Student: The target is a DUF6228 family protein: MSPRPPEAGAAARLVVRCGNAPGVRVTLGDRRRPDEDTVAFSVRLRGEGLSAKVDDVGLWVWDEDRLPDFFDGLAADVRGWSGERRWTGHRLALSAVFAPGGRVGLTWTVRPRLPAGASWEAALTTWLDAGRQTADLAAGLRGFLGRPYGAA

The starting nanobody is: QVQLQESGGGSVQAGGSLKLSCAASGRTFDIYSIGWFRQAPGQDREFVATIFWTGSTAYADSVKGRFTISRDNAKNTGYLQMNSLKPEDTAVYYCAAGAGIMSKTEKFYDYWGQGTQVTVSS

Tutor: However believable they look, the structures and binding effects here are all computed, not measured.

Student: Numbering each chain sequentially, round one swaps the binder's Ser103 to Arg and Phe108 to Trp, both in CDR3. What happens?

Tutor: Ser103 hydrogen-bonds to the target's Asp35 and Thr38, and Phe108 rests against its Pro34, Thr38, Ala40, Gly58 and His90. The variant is far inferior by the score, with no reliable binding mode. Both replacements are larger, so either may crowd the site. The starting design stays.

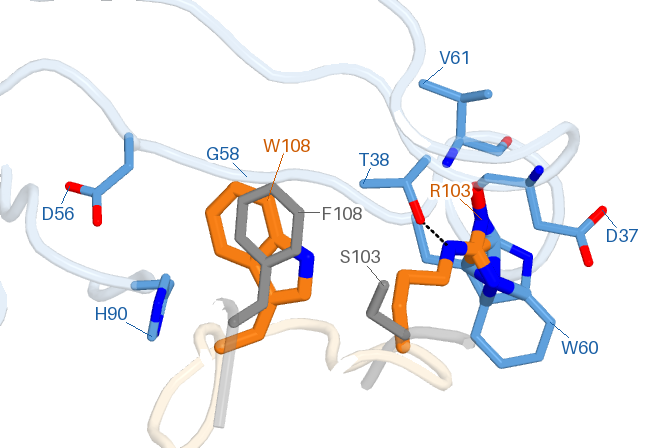
Phe108 to Trp and Ser103 to Arg near target Thr38, Asp56 and His90, with old side chains gray, new ones orange and target residues blue. In every panel, a dashed line is a polar contact in that particular model; the text counts only contacts that most of the models share.

Student: What about Ser103 to Asn, Lys107 to Phe and Tyr111 to Trp?

Tutor: Besides Ser103's hydrogen bonds, this involves Lys107, which salt-bridges target Asp56 near the like-charged Arg32, and Tyr111, which lies against target Arg113. By the score it is far inferior, and its placement is uncertain. Phenylalanine cannot form that salt bridge, though any of the swaps could be responsible.

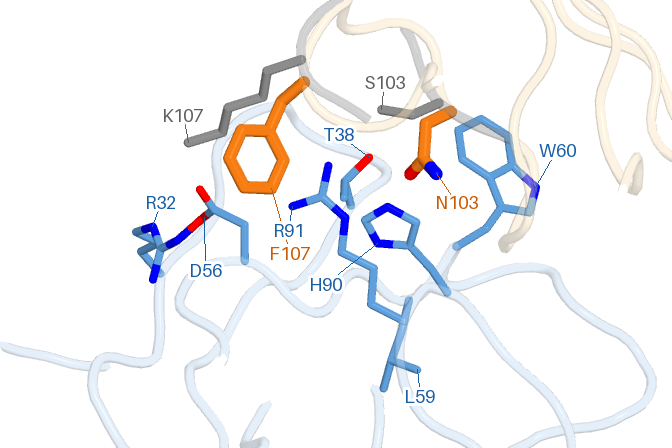
Lys107 to Phe and Ser103 to Asn, overlaid on the earlier pose, near target Arg32, Thr38 and Asp56.

Student: And Phe108 to Asn with Tyr111 to Asp?

Tutor: These rings cover the target's Thr38 and His90 patch and its Arg113, respectively. The result is far inferior, with no dependable docking. Smaller polar residues probably give up useful packing.

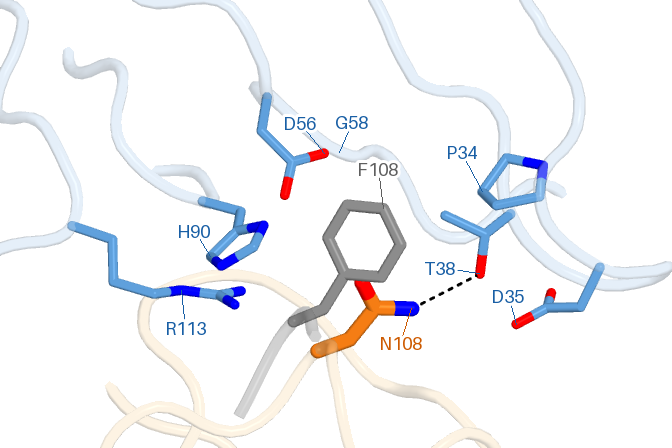
Phe108 to Asn near target Pro34, Thr38 and His90.

Student: How do Ile101 to Phe and Asp110 to Lys fare?

Tutor: Ile101 nestles against target Gly58, Leu59 and His90. Asp110 salt-bridges target Arg91 and holds Arg113 through packing and a backbone hydrogen bond. The score rates the pair far inferior, and no convincing complex emerges. Lysine beside two arginines would likely be repelled, and the new ring may also fit poorly.

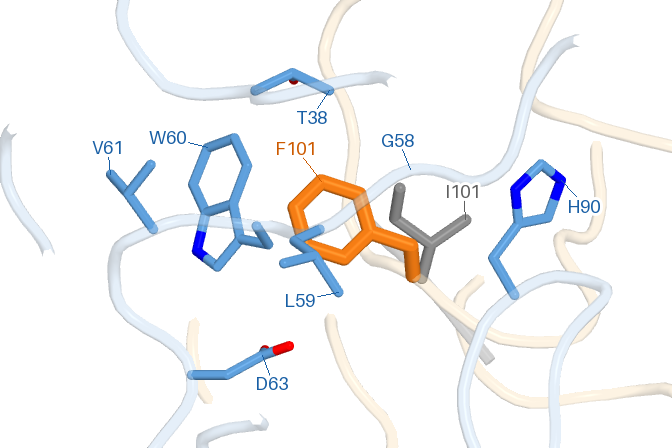
Ile101 to Phe, overlaid on the earlier pose, near target Gly58, Leu59 and His90.

Student: Next come Ala99 to Phe, Gly100 to Ser and Ser103 to Val.

Tutor: Ala99 grazes target Gly89, His90 and Arg91, Gly100 shares a backbone hydrogen bond with His90, and Ser103 bonds to Asp35 and Thr38. This is far inferior by the score, without a trustworthy pose. Valine lacks serine's hydroxyl, which is one possible cause.

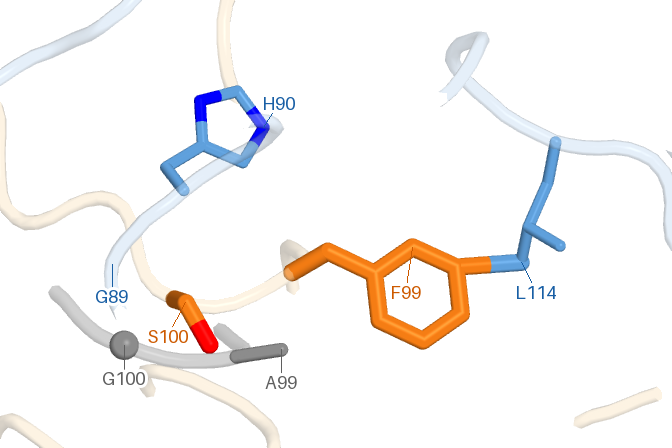
Ala99 to Phe and Gly100 to Ser near target Gly89 and His90.

Student: What does Gly100 to Tyr do alone?

Tutor: Glycine supplies that backbone bond to target His90. Tyrosine is inferior by the score, so the starting design still stands. It keeps the bond and leans on target Thr88 and Gly89, but the binder shifts. Contacts form with target Trp60 and Asp63, while binder Ile31 leaves Thr88 and Ile101 leaves Gly58 and Leu59. Accommodating the ring seems to cost more than it returns.

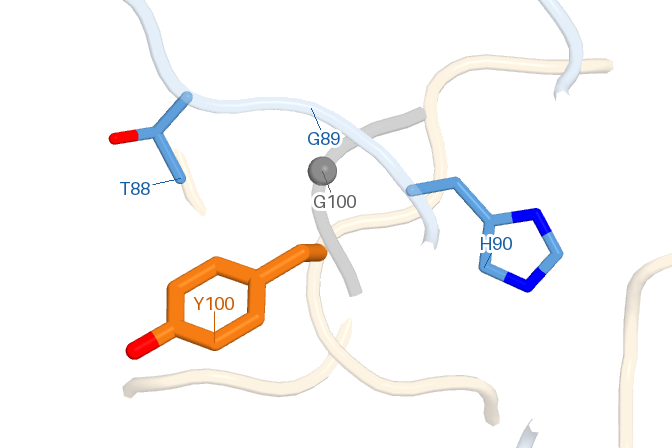
Gly100 to Tyr beside target Thr88, Gly89 and His90.

Student: And Met102 to Phe?

Tutor: Met102 lies against target Trp60. Phenylalanine is superior by the score, giving a new best design so far. It touches both Trp60 and Asp37, and a rigid ring plausibly suits tryptophan's flat face better than a flexible chain does. Binder Phe52 also reaches Trp60, and Lys107 and Phe108 gain backbone hydrogen bonds to target Arg91 and His90. This comes despite losing Gly100's bond to His90, Ile31's contact with Thr88 and Lys104's salt bridge to Asp37.

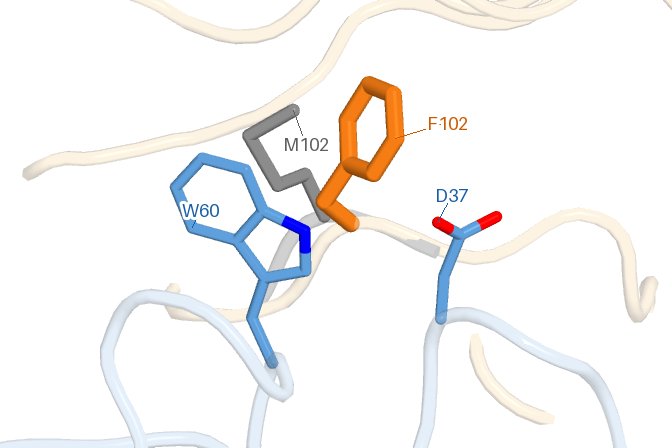
Met102 to Phe beside target Asp37 and Trp60.

Student: With Phe102 kept, what about Ser56 to Pro, Gly100 to Glu and Asp110 to Tyr?

Tutor: Ser56, in CDR2, touches target Trp60. Gly100 now only skims the His90 region, and Asp110 still pairs with target Arg91. The combination is far inferior, with no reliable placement. Losing that salt bridge or constraining the backbone with proline could each hurt.

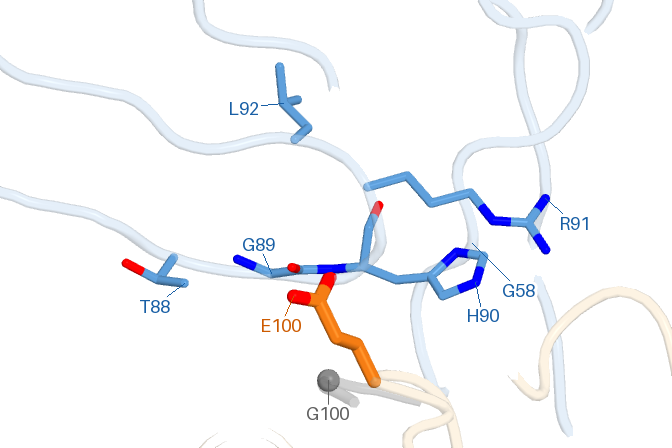
Gly100 to Glu, overlaid on the earlier pose, near target Gly89, His90 and Arg91.

Student: What if Ser56 goes to Asn?

Tutor: Serine sits against target Trp60. The swap is about level by the score and is not kept. Asparagine makes the same contact, suggesting that either small polar residue serves.

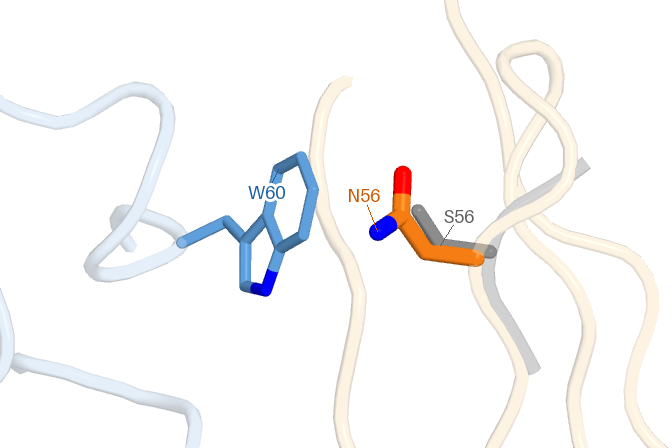
Ser56 to Asn beside target Trp60.

Student: And Thr105 to Ser?

Tutor: Thr105 hydrogen-bonds to target Asp35 through both backbone and side chain. Serine is far inferior by the score, and the pose becomes uncertain. The hydroxyl remains, so those bonds don't explain it. Threonine's methyl branch may help hold the loop in shape.

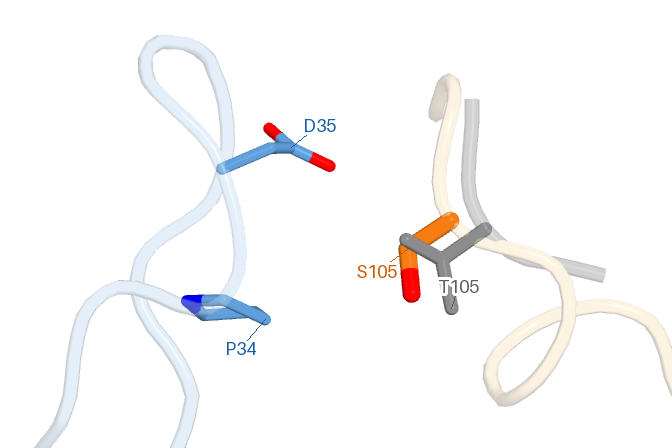
Thr105 to Ser beside target Pro34 and Asp35.

Student: How about Phe102 to Ile, Tyr109 to His and Asp110 to Asn?

Tutor: Phe102 covers target Asp37 and Trp60, Tyr109 brushes Arg91 and Arg113, and Asp110 salt-bridges Arg91. By the score this is far inferior to the best design so far, with no credible docking. The ring at Trp60 and the charge at Arg91 vanish together, so their costs cannot be separated.

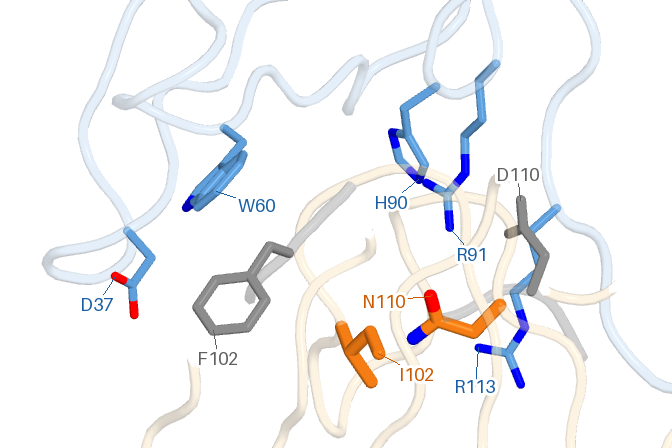
Phe102 to Ile and Asp110 to Asn, overlaid on the earlier pose, near target Trp60, Arg91 and Arg113.

Student: What does Gly100 to Tyr do now that Phe102 is present?

Tutor: Glycine makes only glancing contact with target Gly58, Gly89 and His90. Tyrosine proves far inferior, leaving no dependable pose. Perhaps this version of the loop cannot accommodate another ring.

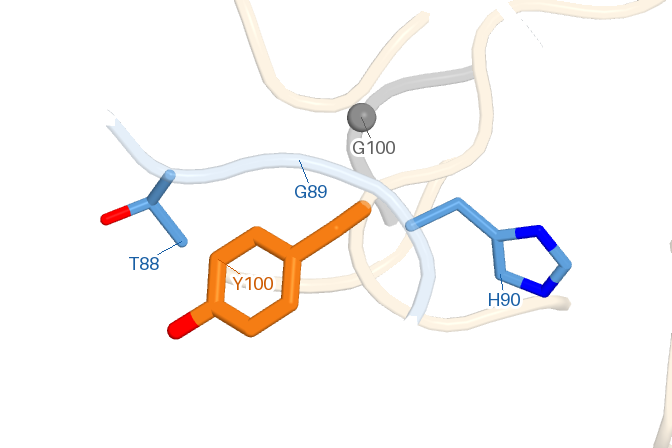
Gly100 to Tyr near target Thr88, Gly89 and His90.

Student: Suppose Ser56 to Asn, Gly100 to Tyr and Phe108 to Leu come together?

Tutor: Ser56 touches target Trp60, Gly100 skims His90 and its neighbors, and Phe108 spans Pro34, Thr38, Ala40, Asp56, Gly58 and His90. The trio is superior by the score and becomes the best design so far.

Tyr100 settles on target Thr88, Gly89 and His90, while Asn56 only grazes Trp60. Leu108 keeps to Thr38, Asp56 and His90, retaining the backbone bond to His90. Binder Phe102 gains a backbone hydrogen bond to Thr38, and Thr105 meets Pro34. The smaller leucine may let the loop accommodate tyrosine, but it is never tested alone, so credit belongs to the combination.

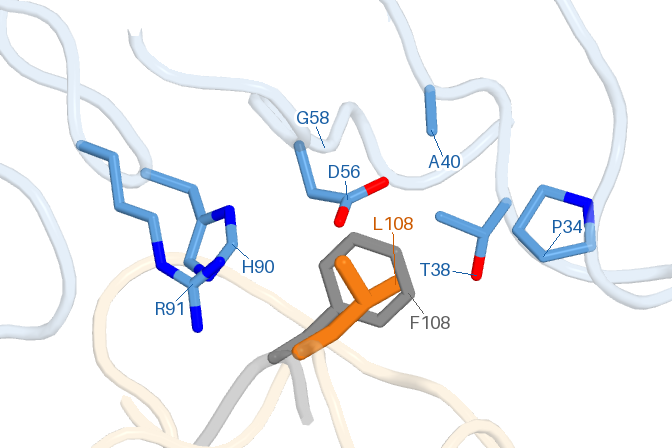
Phe108 to Leu near target Thr38, Asp56 and His90.

Student: From there, what about Leu108 to Tyr and Tyr109 to Phe?

Tutor: Leu108 sits against target Thr38, Asp56 and His90, and Tyr109 just reaches Arg91. The score finds this far inferior. Tyr108 adds a hydrogen bond to Asp56 and contact with Trp60, but Phe109 has no lasting contact and the binder shifts. Binder Phe102 reaches target Trp62 and Asp63, while Tyr100 loses His90, Ile101 loses Gly58 and Phe52 loses Trp60. Rings at both 100 and 108 may be hard to fit, though the swap at 109 could contribute.

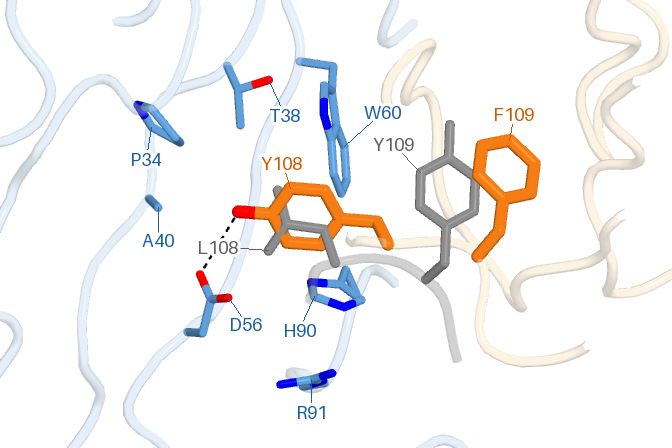
Leu108 to Tyr and Tyr109 to Phe near target Asp56, His90 and Arg91.

Student: And Phe52 to Ser with Ala99 to Leu?

Tutor: Phe52, in CDR2, rests on target Trp60, and Ala99 brushes His90. The pair is superior by the score and is kept. Ser52 still touches Trp60, Leu99 still only brushes His90, and Phe102 loses its backbone bond to Thr38. Binder Trp53 now reaches Trp60, possibly because serine leaves it room, although neither swap is isolated.

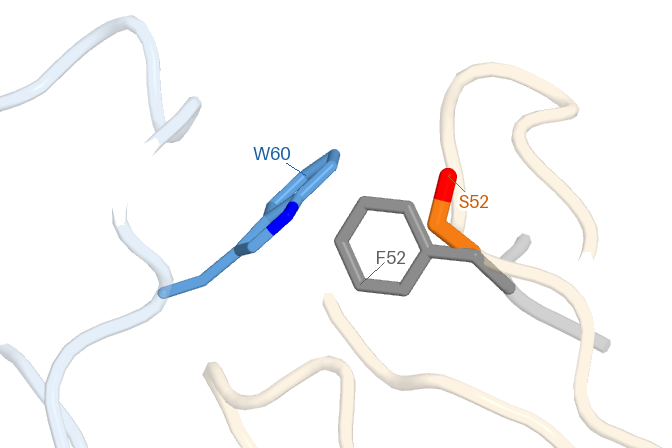
Phe52 to Ser beside target Trp60.

Student: Which design is best overall?

Tutor: That one, which carries Ser52, Asn56, Leu99, Tyr100, Phe102 and Leu108. It is far superior to the start by the score, with a confidently predicted interface.

Its sequence is: QVQLQESGGGSVQAGGSLKLSCAASGRTFDIYSIGWFRQAPGQDREFVATISWTGNTAYADSVKGRFTISRDNAKNTGYLQMNSLKPEDTAVYYCAAGLYIFSKTEKLYDYWGQGTQVTVSS

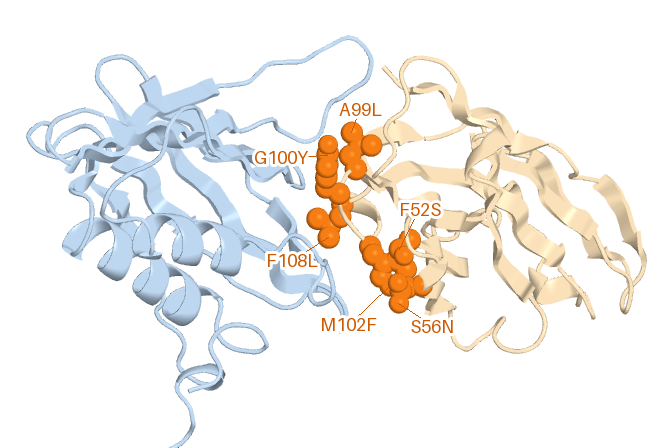
The final complex, with the target pale blue, the binder pale orange and side chains that differ from the start as orange spheres.

Student: So what does this target want from a binder?

Tutor: The predictions favor nonpolar packing on its strands and polar partners for its loops. Target Trp60 suits an aromatic ring at binder position 102, supported by Trp53 and small residues at 52 and 56. Around target His90, they favor Ile101 with Tyr100 and Leu108, the tyrosine paying off only in combination.

The target's acidic loop is met by hydroxyls and a positive charge: binder Ser103 bonds to Asp35 and Thr38, Thr105 to Asp35, and Lys104 pairs with Glu36. Binder Lys107 and Asp110 supply opposite charges for target Asp56 and Arg91.

The predictions argue against trimming Thr105 to serine, adding Tyr100 alone, or pairing it with a ring at 108. Replacing Ser103, Lys107 or Asp110 also looks risky, though that evidence comes only from combined swaps.